# Mutations in an antibody Fv designed against ATG27

The target is autophagy-related protein 27 (ATG27) from Vanderwaltozyma polyspora.

Target sequence: LKCANNRVLRKYHIDKHSAKKSVARDTPPSKTTEKWYVNPCEEHPADDIYDGCDKSDDICGIVMVDLPVFNKDPFVIKRIEATDMASFTATEESNALVLRYTGISWGQNMVAANIRYFCDKNSNEDEITSSIWANNDISIIIKGPSGCKK

Starting design, numbered sequentially along each chain: VH: QVQLVQSGAEVKKPGSSVKVSCKASGYTFTDYWMNWVRQAPGQGLEWIGIIYPGDSDTRYNAKFQGRVTITVDKSTTTAYMELSSLRSEDTAVYFCARLEYEGWYEAFDIWGQGTTVTVSS VL: DIQMTQSPSSLSASVGDRVTITCKASQSIRSYVAWYQQKPGKAPKFLIYAASSLQSGVPDRFSGSGSGTDFTLTISSLQPEDFATYFCQQYYSYPYTFGQGTKLEIK

In silico complex, binder last:
Amino acid sequence: LKCANNRVLRKYHIDKHSAKKSVARDTPPSKTTEKWYVNPCEEHPADDIYDGCDKSDDICGIVMVDLPVFNKDPFVIKRIEATDMASFTATEESNALVLRYTGISWGQNMVAANIRYFCDKNSNEDEITSSIWANNDISIIIKGPSGCKK
Amino acid sequence: QVQLVQSGAEVKKPGSSVKVSCKASGYTFTDYWMNWVRQAPGQGLEWIGIIYPGDSDTRYNAKFQGRVTITVDKSTTTAYMELSSLRSEDTAVYFCARLEYEGWYEAFDIWGQGTTVTVSS
Amino acid sequence: DIQMTQSPSSLSASVGDRVTITCKASQSIRSYVAWYQQKPGKAPKFLIYAASSLQSGVPDRFSGSGSGTDFTLTISSLQPEDFATYFCQQYYSYPYTFGQGTKLEIK
């Protein structure tokens, strides 16, 4: 009942939505694709999620590299999953609902994730509008109903 | 010292109602969910319902929906559970319990001493 | 509702024994399990959250494990004060449900 009983999250529509997005980046001679899945409340998992993600993941990130010059099939270089093994907090900032996950293992490194939800009452779905790495932190911005108070 | 102190034992006839109180002290009453749990003689634990004293958000086990009412009085930091239409099967010790939680974790970390309710004809 | 089934329902053991109590959920509940100890005439005492994390002040002879549907509570070297009834509890979804209890008695 992580979301239903949380002092912060229980006030938001976050228990009803998940979000996913694929982002391609040109990094010659390669092309990098990042696939993100965010579902902090587990109650409404997406019907179709990326290979290598679990519907019970709060956060799943898959980074793939495509090297077409070398005639190689795309392959996964990174998989990041925030589950109940990670530390989790929820807070409110000025105009955002903020979820912070820490203690996410990625190889020899520890990764933190910051998910910022902004309210969009004109949308029926959450949209990942940004995914930015800084040091060992991934920052994801989501705009949609989940950031709106009930 | 965090403490939950409950009202005394009750003897009731079938068809009547009982209201059990739970006085909280030693913490910010409005910041923690309060639960009610019962235990029939020689039996396991059964969850009745939960309330958030800060805004009275209240949820019940469907088994008790319609005959249980959980309330709080913030000025006295006291939670109440009222069970109506009592039956002999309602004979049990009734506990209040505070919900502690942190991120992924939940537990009933502080319990009242229990209130024995006996329903007999 | 999620059913929590404990095994065994009672157990006799001697001081110094290693004791294992199991709890099975009727569906996957990840790690959303707590364990409680209850002595006669007393309220339950919280021992373990998140299936395996010990509450502060609980002796390290207590341990928990499991994920999904199958969970265990282990007492590595039983002490006289450990004779009690033990309950698992799921907090994955409402209603909260408890195992029926395991009574641990002196042999």

All structures and binding changes described here are computed predictions, untested by experiment.

## VH Y101F/E102T and VL S53Y

VH Y101, in CDR-H3, lies against target N5, N6 and R7 and hydrogen-bonds to R7. VH E102 and VL S53 make no steady contact. The binder is changed by VH Y101F/E102T and VL S53Y, and what follows is a large predicted impairment of binding. No reliable binding mode emerges, so contacts cannot explain the loss or assign it to one mutation. The starting design is kept.

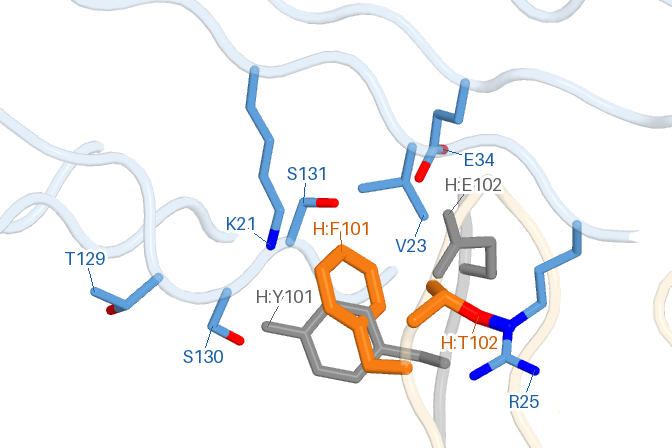
VH Y101F/E102T near target K21, R25 and E34, with the old binder overlaid on the new pose, old side chains gray, new ones orange and target residues blue. Each close-up shows one of several predicted models, with close polar atoms joined by dashes; the text follows the consensus of the predictions, so the two can differ.

## VH Y101M

The same tyrosine, beside target N5, N6 and R7, becomes methionine. Carrying VH Y101M, the binder is expected to attach more firmly, and this becomes the best design so far. Methionine retains contact with N5 and N6. VH W104 gains target C3 and L9, and VL Y32 gains target K2, although VH R59 loses its hydrogen bond to the target A4 backbone. A slimmer, flexible side chain may let the neighbouring aromatics settle closer.

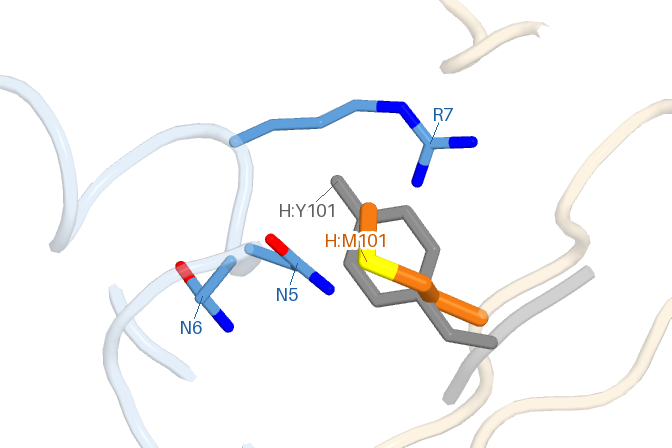
VH Y101M with target N5, N6 and R7.

## VH Y52W/M101F and VL A50K

VH Y52, in CDR-H2, rests on target R10 and VH M101 on target N5 and N6, while VL A50, in CDR-L2, has no steady partner. No effect on affinity is expected from VH Y52W/M101F with VL A50K, and they are not retained. The new rings keep the same partners, and the lysine hydrogen-bonds to the target D84 backbone. VH W104 trades target C3 and L9 for D58, T83 and the A86 backbone, so gains and losses may cancel.

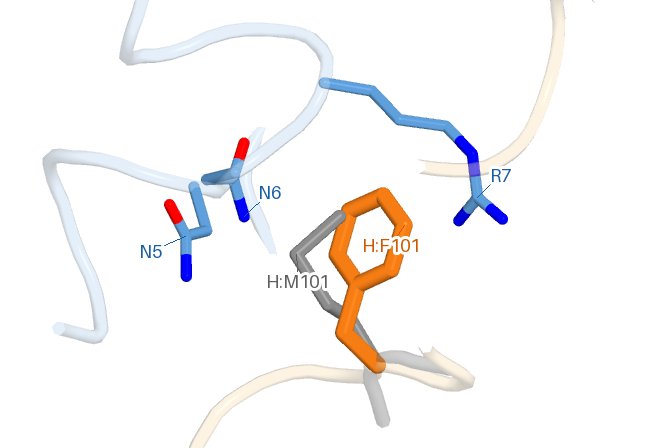
VH M101F with target N5, N6 and R7.

## VH M101H

Histidine replaces the methionine lying against target N5 and N6. Versus the best design so far, VH M101H is predicted to bind about equally well, so methionine stays. Histidine preserves that packing and adds hydrogen bonds to the backbone of target L1 and K2. These perhaps only repay the cost of removing water from a polar ring.

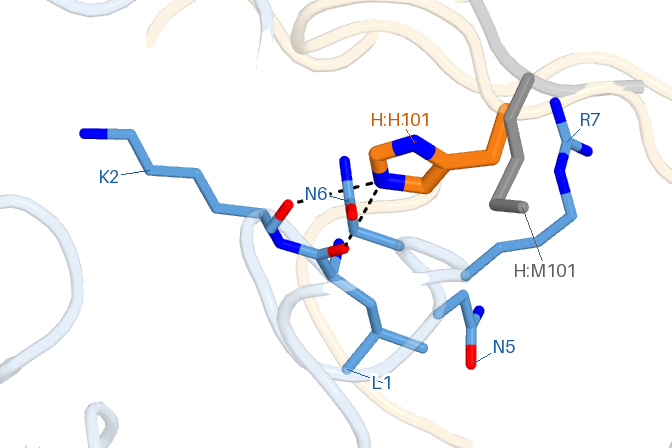
VH M101H with target L1, K2, N5 and N6.

## VH E100Y/M101F and VL S31T

VH E100 grazes target R7, VH M101 contacts target N5 and N6, and VL S31 brushes target M85. By prediction, VH E100Y/M101F with VL S31T probably lowers affinity greatly, and the design is dropped. Its placement is too uncertain to interpret. Since phenylalanine was tolerated in the previous combination, the lost negative charge near R7 or the new threonine may matter, but neither is isolated.

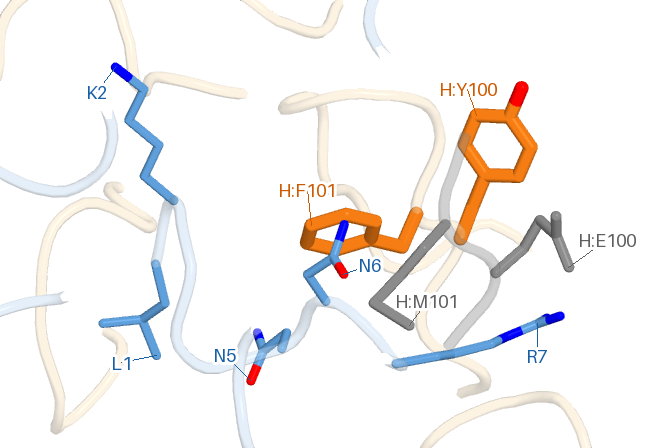
VH E100Y/M101F with target N5, N6 and R7.

## VH I50Q

VH I50, in CDR-H2, only skims target N5. The mutation VH I50Q brings a predicted enhancement of binding and is carried forward alongside VH Y101M. Glutamine also makes little contact with N5, but VH R59 regains its hydrogen bond to the target A4 backbone. An amide plausibly suits these polar surroundings better than a hydrocarbon.

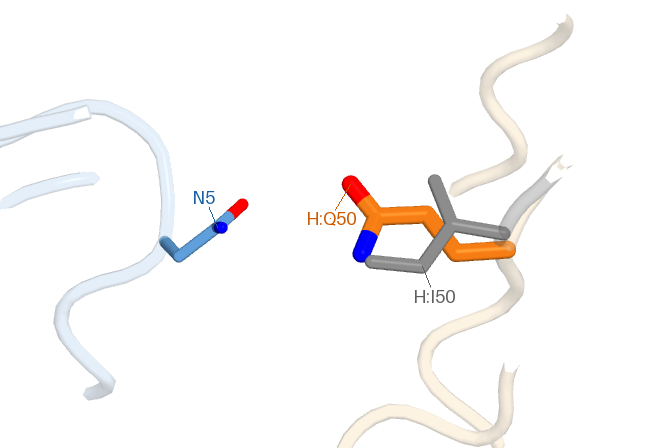
VH I50Q with target N5.

## VH Y52W/M101I and VL A50K

In the best design so far, VH Y52 contacts target R10, VH M101 spans target N5, N6 and R7, and VL A50 has no steady contact. Carrying VH Y52W/M101I and VL A50K, the binder is expected to attach slightly less firmly, and the mutations are discarded. Tryptophan adds R7 and lysine grazes target D84 and M85, but isoleucine reaches only N5, and a salt bridge from VH E100 to R7 disappears. The rearrangement around R7 may account for the small cost.

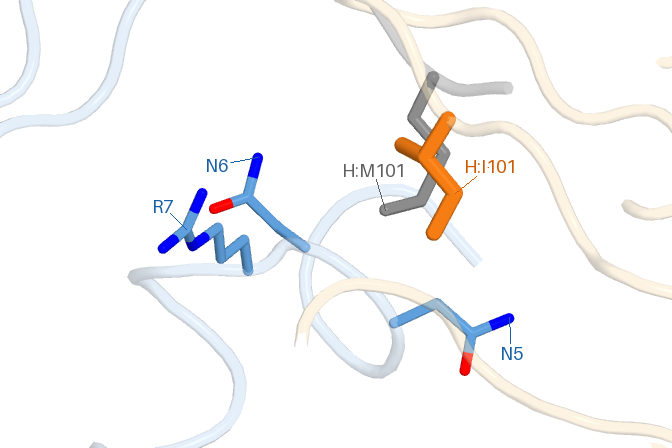
VH M101I with target N5, N6 and R7.

## VH Y52W/Y105T and VL A34N

VH Y52 lies on target R10, whereas VH Y105 and VL A34 have no consistent target partner. The computed effect of VH Y52W/Y105T with VL A34N on affinity is detrimental, so none is kept. Tryptophan again adds target R7, and the other new residues stay off the target. However, VH L99 loses target N5, and VH W104 loses target C3 and L9, suggesting an indirect shift of CDR-H3.

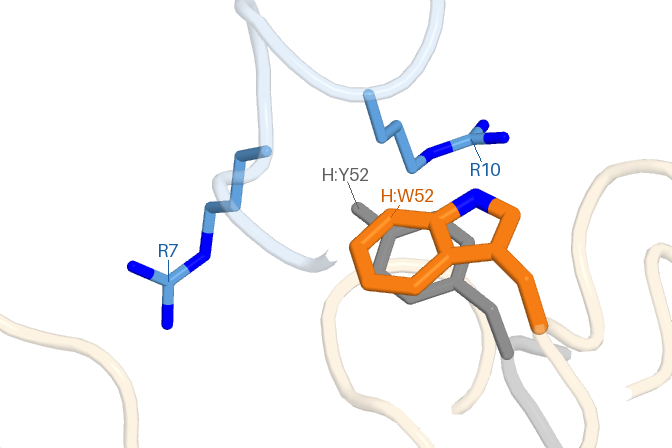
VH Y52W with target R7 and R10.

## VH Q50I/M101H and VL Y92K

VH Q50 skims target N5, VH M101 covers target N5 to R7, and VL Y92, in CDR-L3, shares a backbone hydrogen bond with target L1. Versus the best design so far, VH Q50I/M101H with VL Y92K is predicted to bind worse and is set aside. Histidine bonds to the target K2 backbone, but lysine merely brushes target L1 and E42, and VH R59 releases target A4. Undoing the favourable glutamine mutation probably contributes.

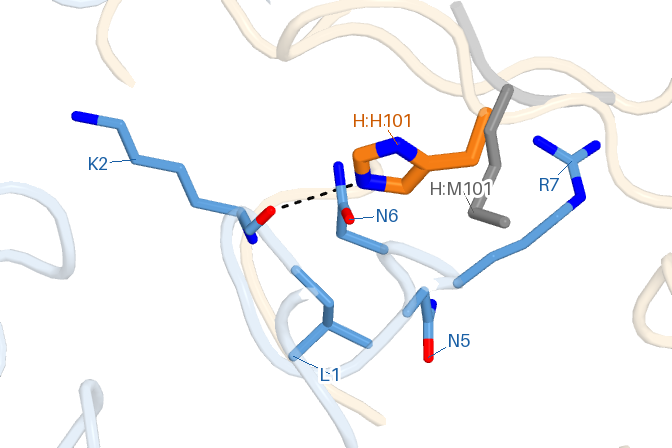
VH M101H with target K2, N5, N6 and R7.

## VH Q50I/M101F and VL Y92K

The same residues, facing target N5 to R7 and L1, are mutated with phenylalanine now at VH 101. As modelled, VH Q50I/M101F with VL Y92K probably lowers affinity, leaving the best design so far unchanged. Lysine keeps the backbone bond to L1 and forms a salt bridge with target E42. Phenylalanine contacts only N5 and N6, and VH E100 loses its salt bridge to R7. This design and the previous one share VH Q50I and VL Y92K, so either could contribute.

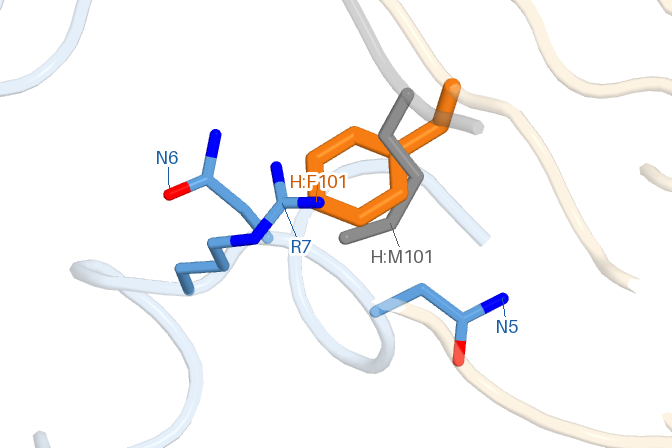
VH M101F with target N5, N6 and R7.

## VH Y52W/I110Y and VL V33L/A50K

VH Y52 contacts target R10, while VH I110, VL V33 and VL A50 lack steady target contacts. Changing the binder by VH Y52W/I110Y and VL V33L/A50K gives a predicted enhancement of binding, and all four are carried forward. Tryptophan lies against both target R7 and R10, and lysine against target M85. A broad ring suits arginine's flat charged group, yet these two mutations brought no gain in earlier combinations. Keeping VH M101, or indirect support from VH Y110 and VL L33, which remain off the target, may make the difference.

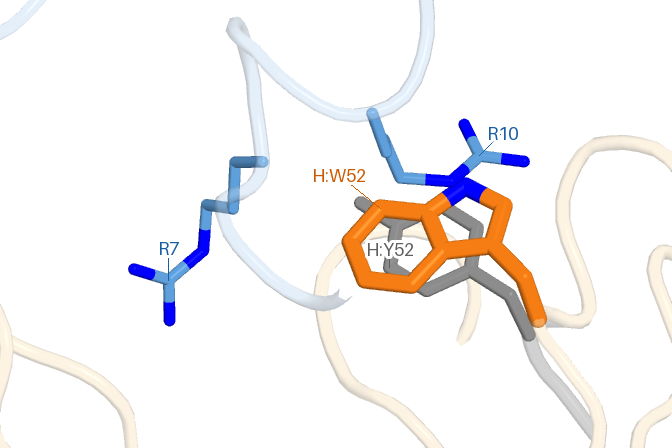
VH Y52W with target R7 and R10.

## VH M101V/W104F/Y105T

Within CDR-H3, M101 now contacts target N5 and R7, W104 sits among target K2, C3, L9, D84 and F88, and VH Y105 has no steady partner. Carrying VH M101V/W104F/Y105T, the binder is expected to attach about as firmly, and the set is not adopted. Valine touches only N5, and phenylalanine exchanges C3 and L9 for target Y101. The salt bridge to R7 passes from VH E100 to VH D31, which may compensate.

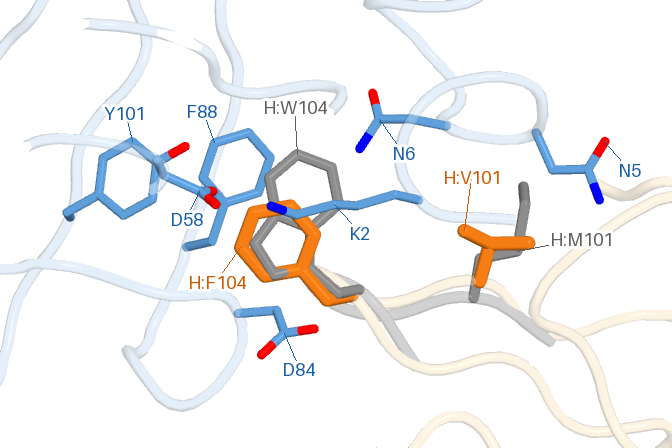
VH M101V/W104F with target K2, N5, D84, F88 and Y101.

## VH W104F

Here only the tryptophan against target K2, C3, L9, D84 and F88 changes. No effect on affinity is expected from VH W104F, and tryptophan stays. Phenylalanine keeps K2, D84 and F88 and again picks up target Y101, so a smaller aromatic ring appears sufficient for this partly hydrophobic patch.

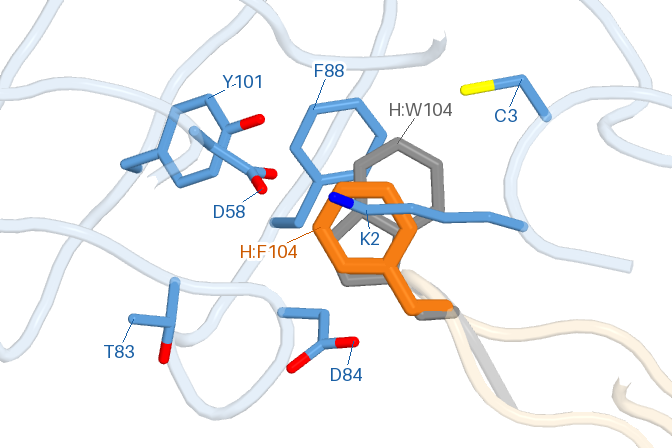
VH W104F with target K2, C3, D84, F88 and Y101.

## VH M101V/W104F

This design replaces the methionine on target N5 and R7 together with the tryptophan in the patch around target F88. Versus the best design so far, VH M101V/W104F is predicted to bind about equally well and is not taken forward. Valine contacts N5, and phenylalanine contacts target K2, D84, F88 and Y101. R7 again switches its salt bridge to VH D31, while VH Q50 and R59 gain hydrogen bonds to N5, possibly offsetting the reduced packing.

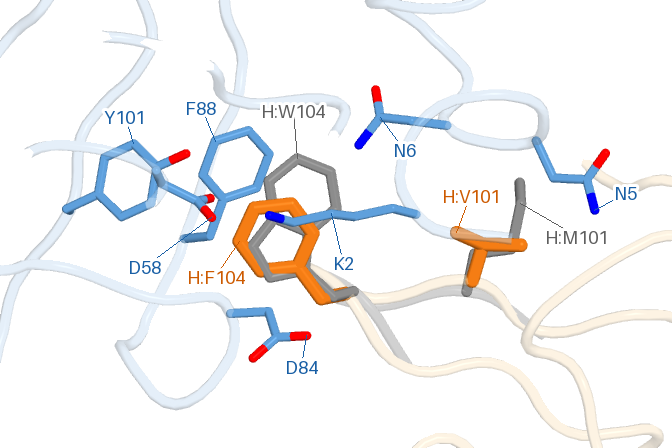
VH M101V/W104F with target K2, N5, D84 and F88.

## VH R59V

VH R59, in CDR-H2, hydrogen-bonds to the backbone of target A4. By prediction, VH R59V probably lowers affinity sharply, and arginine is retained. The binder can no longer be placed with confidence. Valine lacks arginine's reach, charge and side-chain hydrogen bonding, but the A4 bond alone is an incomplete explanation, since the VH Y101M design improved while losing it.

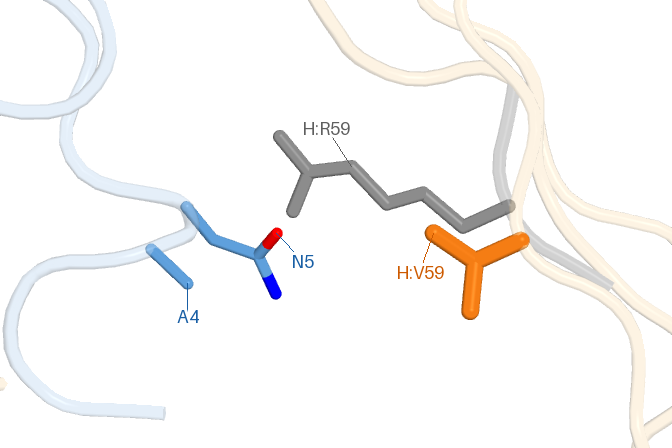
VH R59V with target A4 and N5.

## VH I50Q/Y52W/Y101M/I110Y and VL V33L/A50K

The overall best design carries these six mutations. It is predicted to bind far better than the start, with moderate confidence in the modelled interface.

Final design: VH: QVQLVQSGAEVKKPGSSVKVSCKASGYTFTDYWMNWVRQAPGQGLEWIGQIWPGDSDTRYNAKFQGRVTITVDKSTTTAYMELSSLRSEDTAVYFCARLEMEGWYEAFDYWGQGTTVTVSS VL: DIQMTQSPSSLSASVGDRVTITCKASQSIRSYLAWYQQKPGKAPKFLIYKASSLQSGVPDRFSGSGSGTDFTLTISSLQPEDFATYFCQQYYSYPYTFGQGTKLEIK

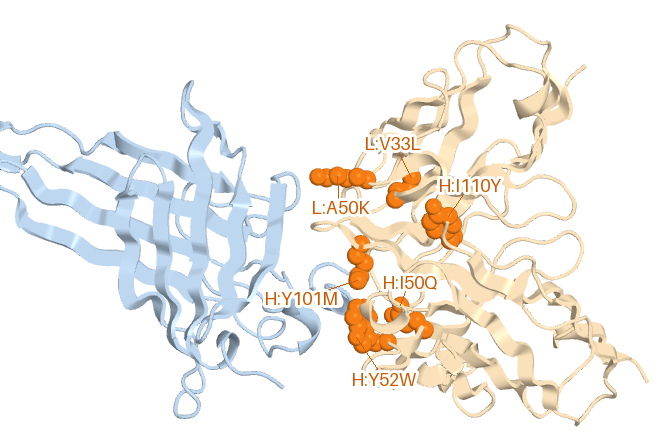
The whole final complex, with the target pale blue, the binder pale orange and side chains that differ from the start as orange spheres.

## What the predictions favour

The predictions favour a binder that surrounds the first ten residues of this target sequence. Target R7 and R10 are met by acids and aromatic rings: VH D55, D57 and E100 supply salt bridges, and VH W33 and W52 supply packing. Target N5 takes hydrogen bonds from VH W33 and E106 and from VL Y94 and Y96, with glutamine preferred to isoleucine nearby at VH 50. The backbones of VL Y91 and Y92 hold target L1, while VL R30, Y32 and K50 cover target E42, D84 and M85.

At VH 101, methionine is favoured over tyrosine, and histidine does about as well as methionine. At VH 104, either tryptophan or phenylalanine serves the patch around target F88. The clearest change to avoid is replacing the arginine at VH 59 with valine. Replacing the CDR-H3 glutamates VH E100 and E102, or VL Y92, also warrants caution, although that evidence comes only from combined mutations. Added hydrogen bonds or salt bridges do not by themselves ensure better predicted binding.